A nanobody against a DUF2188 domain-containing protein from Caulobacterales

The surface this nanobody covers is a helical face of the target, a neighbouring strand and the loops around them. All structures and outcomes here come from computation, so they describe predicted binding rather than affinity measured in an experiment.

The target sequence: MRNPPDRLTFTVTRDRDQWAVEHLGEHSEHSRDRNEVLAAANRLARKATDAGQACQVRMSGQVGYFS

The starting nanobody: QVQLQESGGGLVAAGGSLRLSCAASGNIRSINVVGWYRQAPGKERELVASINSGGGTNYADSVKGRFTISRDNAKNTVYLAMASLKPEDTAVYYCAASYIVFDDDYPLLPVDMVYWGQGTQVTVSS

The two are predicted to dock like this:
């Protein structure tokens, strides 16, 4: 209770001219279509959650530019 | 798997009130945002209100001041209190949930949501 671990984070972000899922500094699931990358991040998050890990999907890239 | 069950819809006279409920069950530990969406006949599904895990809320301009989203964590239930209802509020209302965390101003479009309820009809008569 006092010190839960940080949540696993799958970040949808830009990697050069594509979108990608970033996790622990590694980029994967590249696509020019952000919605495909979001779907991939959601699949990874569901898999981790089903394995008992708390996680989140963070939206970044151009969204972060405006926030 | 996460299941969302809406309830509380129905027929109400203009100016009236309703409270919708969205009960969540299953593996909800990573759900970070719940939103209410609505779809009127012939229209696209649109965000009405959202609440994130930190308690932050957002509302569509058309419902600000009339609708309130809230959460009861003990019951794993999100509510939409609707007041001063207008015929234009007539729609099927859907509860949806996602793993997404985001800064304020994120649009939270239907494509961002992972789990959807079956919908509950709200009909506001003149």
């Amino acid at each position: 209770m006092r010190n839960p671990p940080d949540r696993l984070t799958f970040t949808v972000t830009r990697d050069r001219d594509q979108w990608a899922v970033e996790h622990l500094g590694e980029h994967s699931e590249h696509s020019r279509d952000r919605n495909e990358v979001l779907a991939a991040a959601n699949r990874l998050a569901r898999k981790a959650t089903d394995a008992g890990q708390a996680c989140q999907v963070r939206m970044s890239g151009q969204v972060g530019y405006f926030s | 798997q996460v299941q969302l069950q809406e309830s509380g819809g129905g027929l109400v006279a203009a100016g009236g009130s309703l409270r919708l409920s969205c009960a969540a069950s299953g593996n909800i530990r990573s759900i970070n945002v719940v939103g209410w969406y609505r779809q009127a006949p012939g229209k696209e599904r649109e965000l009405v209100a959202s609440i994130n895990s930190g308690g932050g809320t957002n509302y569509a301009d058309s419902v600000k001041g009339r609708f309130t989203i809230s959460r009861d964590n003990a019951k794993n239930t999100v509510y939409l209190a609707m007041a001063s209802l207008k015929p234009e509020d007539t729609a099927v209302y859907y509860c949806a949930a996602s793993y997404i965390v985001f800064d304020d101003d994120y649009p939270l479009l239907p494509v961002d949501m992972v789990y959807w309820g079956q919908g509950t009809q709200v009909t506001v008569s003149s």

Numbering runs sequentially along each chain, without an antibody scheme. The binder's CDR3 pairs backbone to backbone with the target's strand at V57 and M59, and reaches the helix at N35, L38, N42, A45 and R46. CDR1 lies against the target's R7, T49, G52 and C55. Each design is made from the best so far, the incumbent, and compared with it.

The first design swaps N to F at position 32, in CDR1, and computed binding goes down. The asparagine only grazes the target's R7, C55 and Q56, and the phenylalanine finds no stable contact. The binder's Y99 gains packing on T49 and C55, but its R29 and S30 lose their hold on T49. The ring may unsettle CDR1 while offering nothing in return.

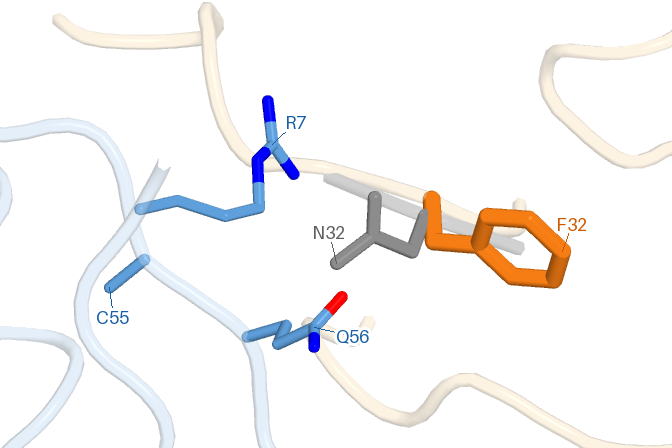
N to F at position 32 beside the target's R7, C55 and Q56, with the old side chain gray, the new one orange and target residues blue. The close-ups each come from a single predicted structure, whose polar contacts are dashed; the discussion ignores those that don't recur across predictions.

With N to Q at position 27, in CDR1, and D to T at position 103, in CDR3, the predicted effect is strongly negative. N27 hydrogen-bonds to the backbone of the target's T49, while D103 has no lasting contact. The variant cannot be placed reliably on the target. A longer amide might overshoot T49, but either swap could be responsible.

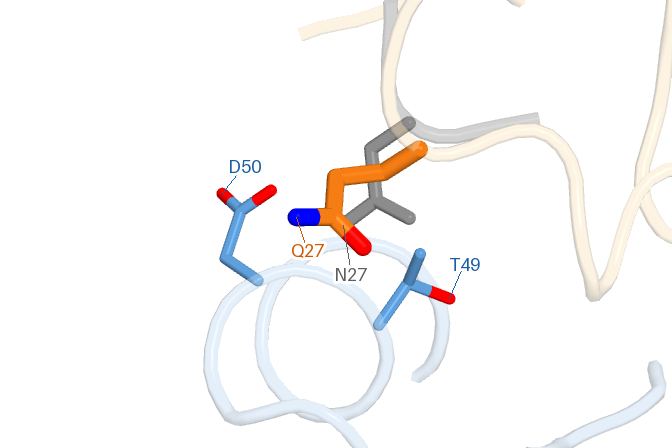
N to Q at position 27, with the target's T49 and D50.

Swapping I to Y at position 100, in CDR3, sends computed binding far down. The isoleucine rests on the target's L38, V57 and M59, a hydrophobic patch spanning helix and strand. With tyrosine, no trustworthy binding arrangement emerges. The patch probably suits a compact, nonpolar side chain better than a long ring with a hydroxyl.

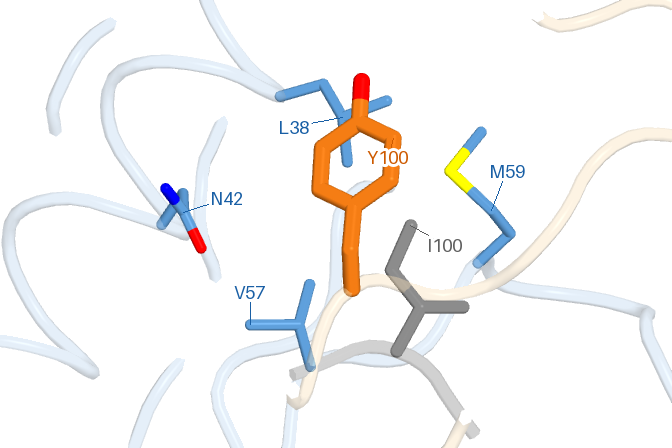
I to Y at position 100, with the target's L38, N42, V57 and M59.

For D to Q at position 112, in CDR3, the predicted effect is negative. The aspartate lies at the fringe of the target's R34 and L38, and the glutamine packs against L38. The binder's D103 gains a salt bridge to R58, but R29 leaves T49 and V101 loses its backbone bond to M59. Weaker strand pairing, or the loss of a negative charge near R34, may outweigh the gains.

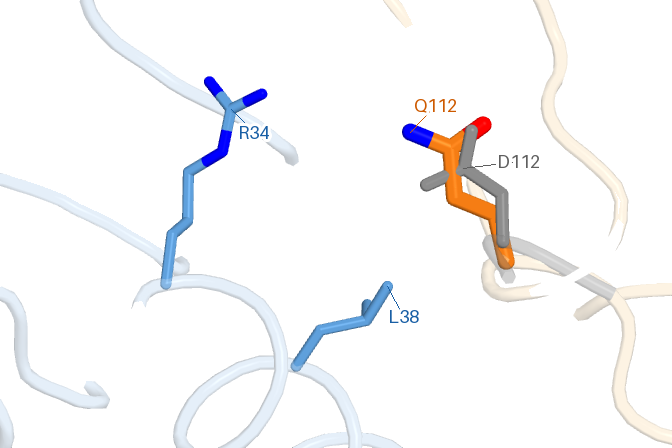
D to Q at position 112, with the target's R34 and L38.

The next design combines N to W at position 32 with V to F at position 101, in CDR3. Computed binding drops sharply. The tryptophan, like the earlier phenylalanine, settles on nothing. V101 packs on the target's Q56 and R58 and bonds through its backbone to V57 and M59, whereas F101 keeps only R58 and V57. Despite small gains elsewhere, CDR1 also loses hydrogen bonds to T49. Both rings may fit poorly, though their effects cannot be separated.

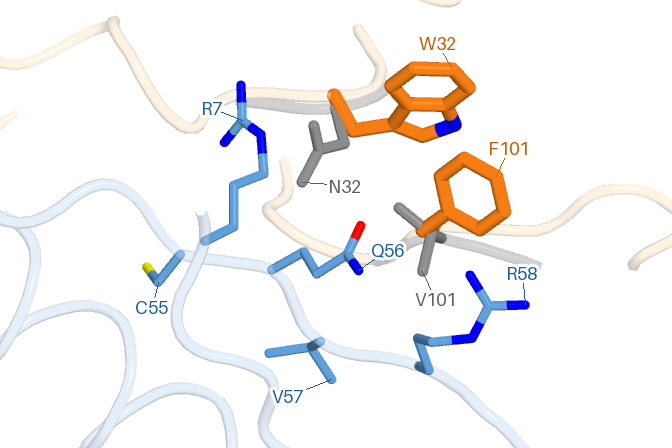
V to F at position 101 and N to W at position 32, with the target's R7 and C55 through R58.

Pairing N to K at position 32 with V to Q at position 101 has a large negative predicted effect. The model offers no dependable complex, so the new contacts are unknown. Glutamine lacks the branching close to the backbone that makes valine a good strand residue, which could weaken pairing with the target's V57 and M59. The lysine may also contribute.

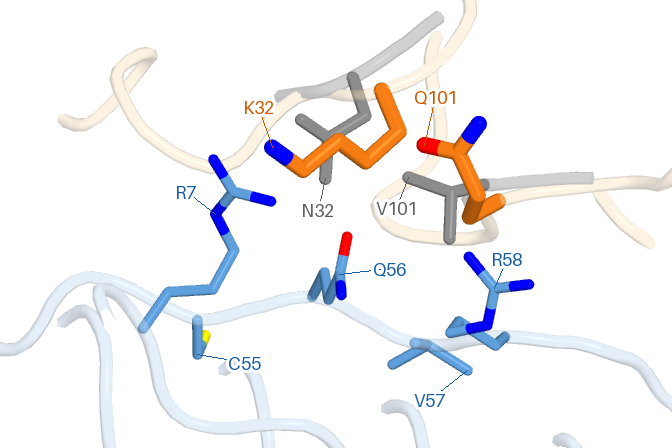
V to Q at position 101 and N to K at position 32, with the target's R7 and C55 through R58.

When S to T at position 30, in CDR1, joins V to I at position 101, computed binding goes down steeply. The serine packs on the target's T49 and C55, hydrogen-bonding to T49 and to the backbone of C55. Threonine keeps the T49 bond and the packing, and adds A54, but lacks the bond to C55. The binder's R29 also slips off T49. Since I101 preserves the valine's contacts, the extra methyl at position 30 is the likelier cause, although that is an inference.

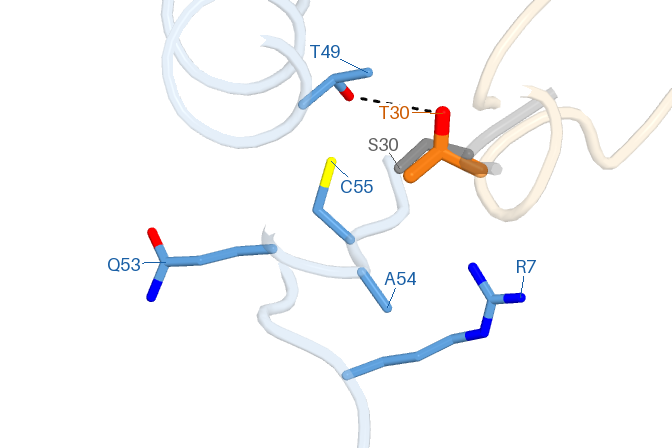
S to T at position 30, with the target's R7, T49, Q53, A54 and C55.

With N to R at position 32 and V to I at position 101, computed binding goes up. The arginine packs on the target's R7 and Q56, which the asparagine only brushed. Its long, flexible side chain may supply enough contact to offset the positive charge of R7 nearby. I101 again keeps the strand pairing and the packing on Q56 and R58. Neither swap is tested alone, so the credit belongs to the pair, and both carry forward in the new incumbent.

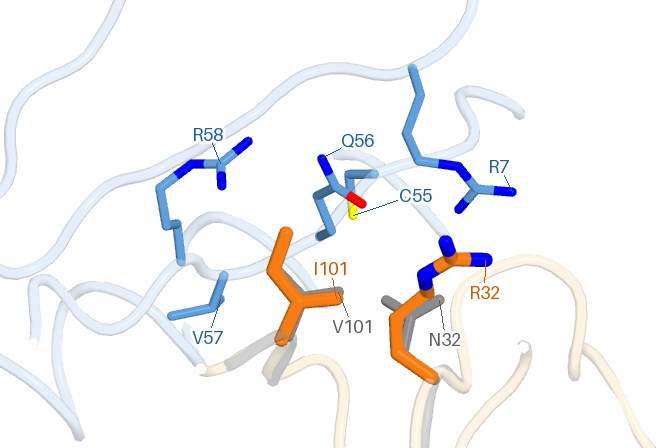
V to I at position 101 and N to R at position 32, with the target's R7 and C55 through R58.

The predicted effect of F to I at position 102, in CDR3, is heavily negative. In the incumbent, the phenylalanine lies against the target's M59, and aromatic rings generally pack well on methionine. The shorter isoleucine makes no consistent contact. In CDR1, N27 loses its bond to T49, and R29 lets go of R7 and G52, suggesting that the ring helps seat the whole binder.

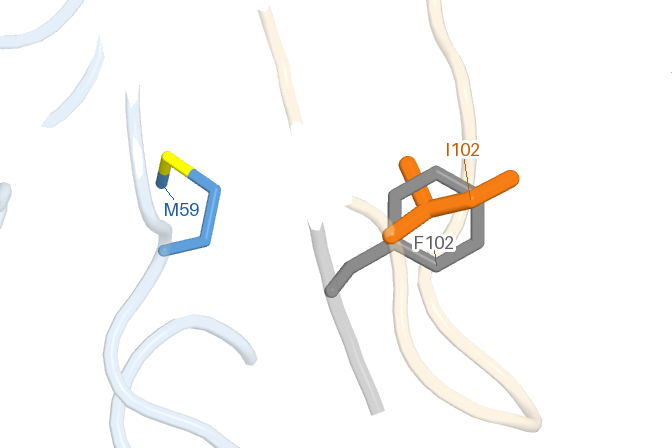
F to I at position 102, with the target's M59.

Next come I to T at position 100 and Y to R at position 106, both in CDR3, and computed binding falls a long way. In the incumbent, I100 packs on the target's V57 and M59, while Y106 packs on M59 and hydrogen-bonds to R34. The variant has no convincing placement. Threonine brings polarity to a hydrophobic patch and arginine could repel R34, so either might explain the fall.

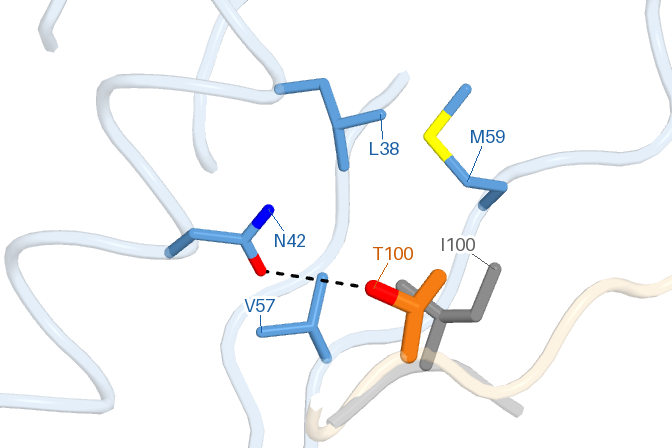
I to T at position 100, with the target's L38, N42, V57 and M59.

Changing Y to K at position 99, in CDR3, takes computed binding down by a wide margin. The tyrosine bridges helix and strand, packing on the target's N42, A45, R46 and V57 while its backbone pairs with V57. The lysine variant yields no reliable complex. A slender side chain probably cannot replace the broad ring, and its positive charge would lie near R46.

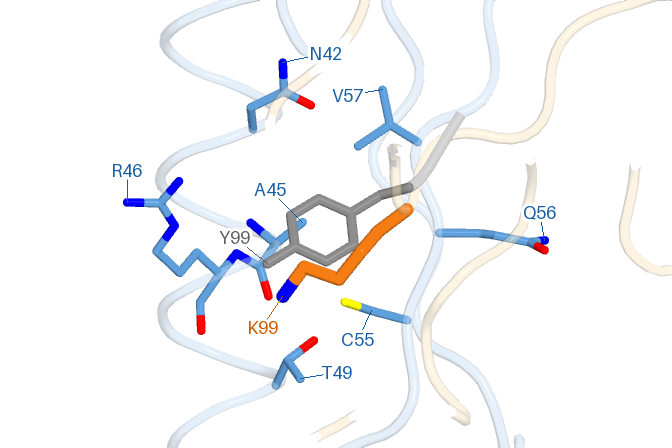
Y to K at position 99, laid onto the earlier design's pose, with target residues including N42, A45, R46 and V57.

V to F at position 114, near the end of CDR3, has a strongly negative predicted effect. The valine sits against N42 on the target's helix. With phenylalanine, the binder's position becomes uncertain, perhaps because there is too little room for a ring.

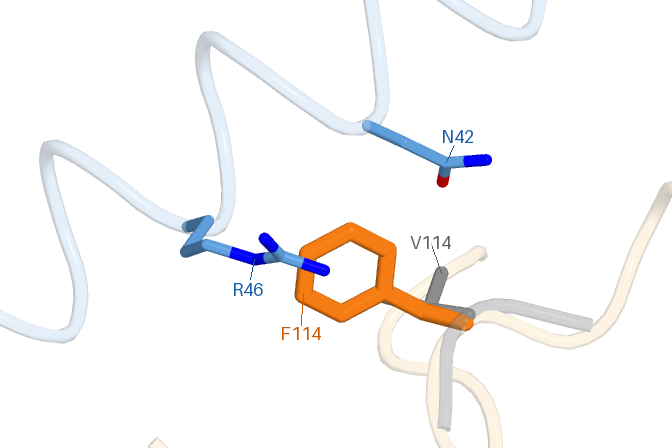
V to F at position 114, laid onto the earlier design's pose, with the target's N42 and R46.

Under R to T at position 32 and Y to N at position 115, in CDR3, computed binding goes down. Threonine gives up the arginine's packing on the target's R7 and only skims Q56. Y115 packs on and hydrogen-bonds to R46, which asparagine scarcely reaches. The binder's N27 and I100 gain packing on T49 and L38 respectively, apparently too little to compensate. Both new side chains are shorter, and either loss of reach could matter.

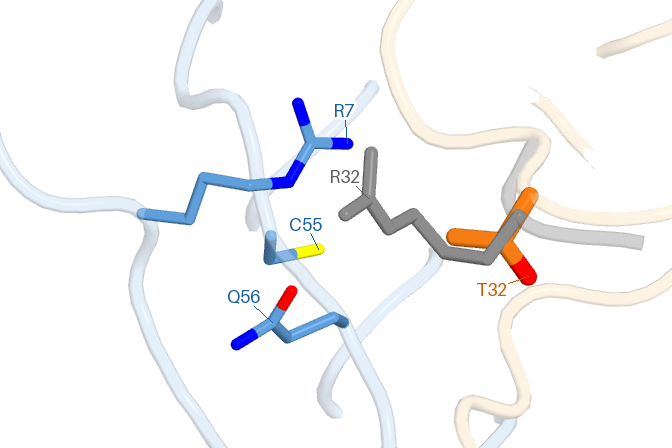
R to T at position 32, with the target's R7, C55 and Q56.

For V to W at position 114, the predicted effect is large and negative. The valine's fit against the target's N42 gives way to a complex that cannot be modelled with confidence. Together with the phenylalanine result, this suggests a tight space beside the helix.

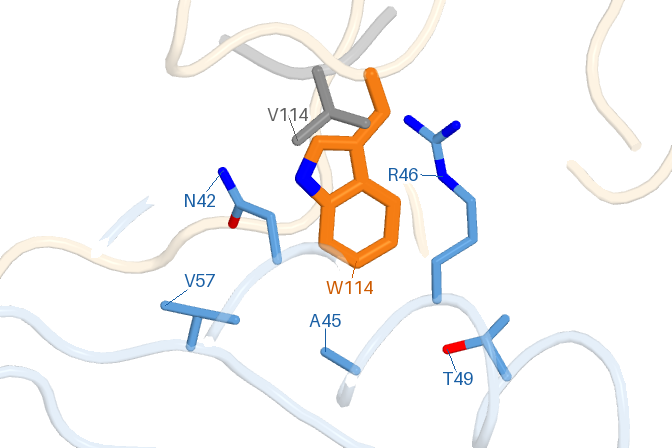
V to W at position 114, with the target's N42, A45, R46, T49 and V57.

The swap of R to L at position 29, in CDR1, has a positive predicted effect. In the incumbent, the arginine packs on the target's T49, G52 and A54, with hydrogen bonds from its backbone to R7 and to the backbone of T49. Leucine gives up those bonds and lies on G52, Q53 and A54. This loop seems to prefer a compact hydrophobic partner, and removing a positive charge near R7 may help. L29 joins R32 and I101 in the new incumbent.

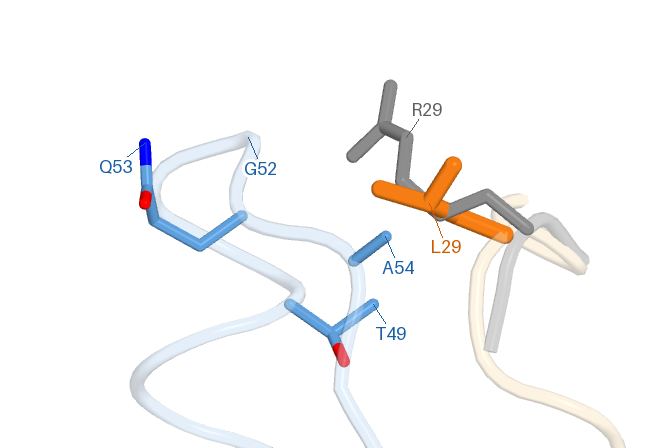
R to L at position 29, with the target's T49, G52, Q53 and A54.

With L to K at position 29, computed binding goes down markedly. Lysine restores the backbone bond to the target's R7 but abandons the packing on G52, Q53 and A54. The binder's N27 gains contacts with T49 and D50, without making up the loss. Both positively charged residues tried here trail leucine, consistent with a preference for nonpolar packing.

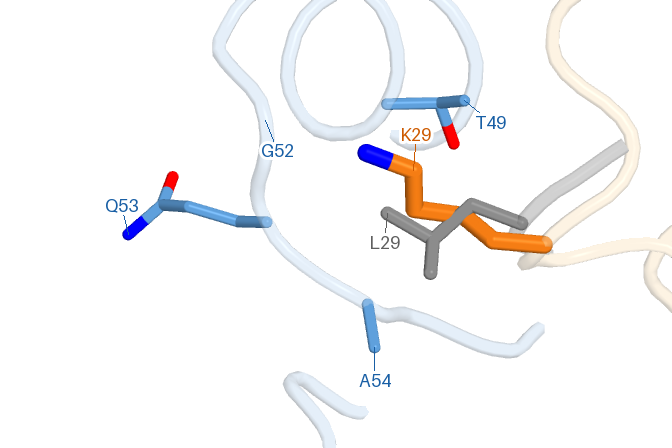
L to K at position 29, with the target's T49, G52, Q53 and A54.

Combining S to V at position 30 with Y to L at position 99 gives a strongly negative predicted effect. No credible bound arrangement appears. Valine lacks the hydroxyl that serine offers the target's T49 and C55, and leucine covers less surface than the tyrosine lying between helix and strand. Either loss could be decisive.

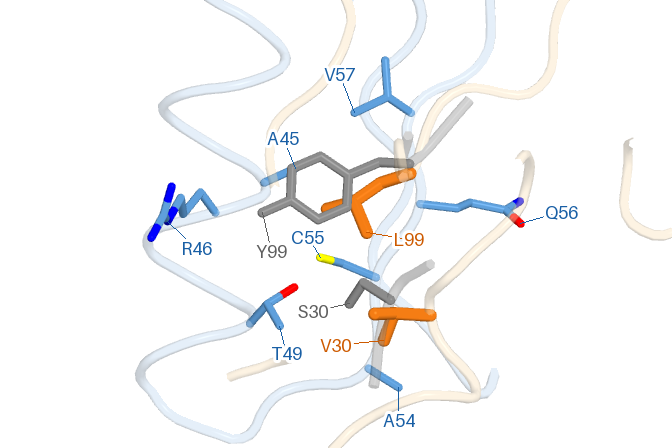
Y to L at position 99 and S to V at position 30, with target residues including A45, R46, T49, C55 and V57.

The best design overall carries R to L at position 29, N to R at position 32 and V to I at position 101. Its computed binding is far above that of the start, and its interface is confidently predicted. In this model, the binder's R32 also hydrogen-bonds to the target's Q56, and its D112 forms a salt bridge with R34.

The final nanobody: QVQLQESGGGLVAAGGSLRLSCAASGNILSIRVVGWYRQAPGKERELVASINSGGGTNYADSVKGRFTISRDNAKNTVYLAMASLKPEDTAVYYCAASYIIFDDDYPLLPVDMVYWGQGTQVTVSS

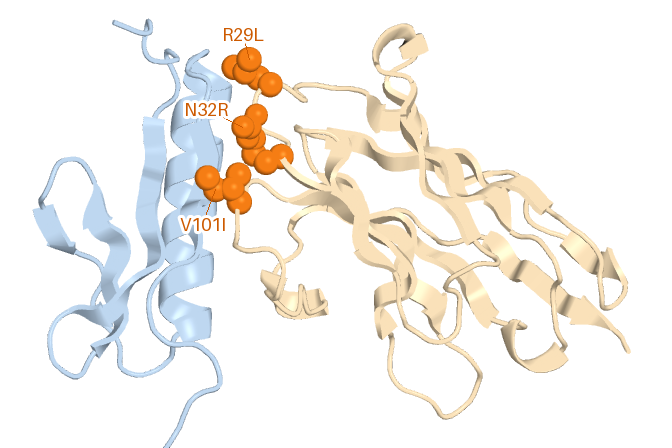
The whole final complex, with the target pale blue, the binder pale orange and side chains that differ from the start as orange spheres.

The predictions favor a binder whose CDR3 pairs with the target's strand and packs between it and the helix. That means tyrosine at binder position 99, a compact hydrophobic residue at 100, a branched strand-former such as isoleucine at 101, and an aromatic ring at 102 against the target's M59. They also favor a small side chain at 114 and aspartate at 112, near the target's R34. In CDR1, they favor leucine at 29 on the target's loop and, on evidence from paired swaps only, asparagine at 27, serine at 30 and arginine at 32 alongside I101. They argue against aromatic rings at 32, 100 and 114, positive charge at 29 and 99, and swaps that loosen the backbone pairing with the target's V57 and M59.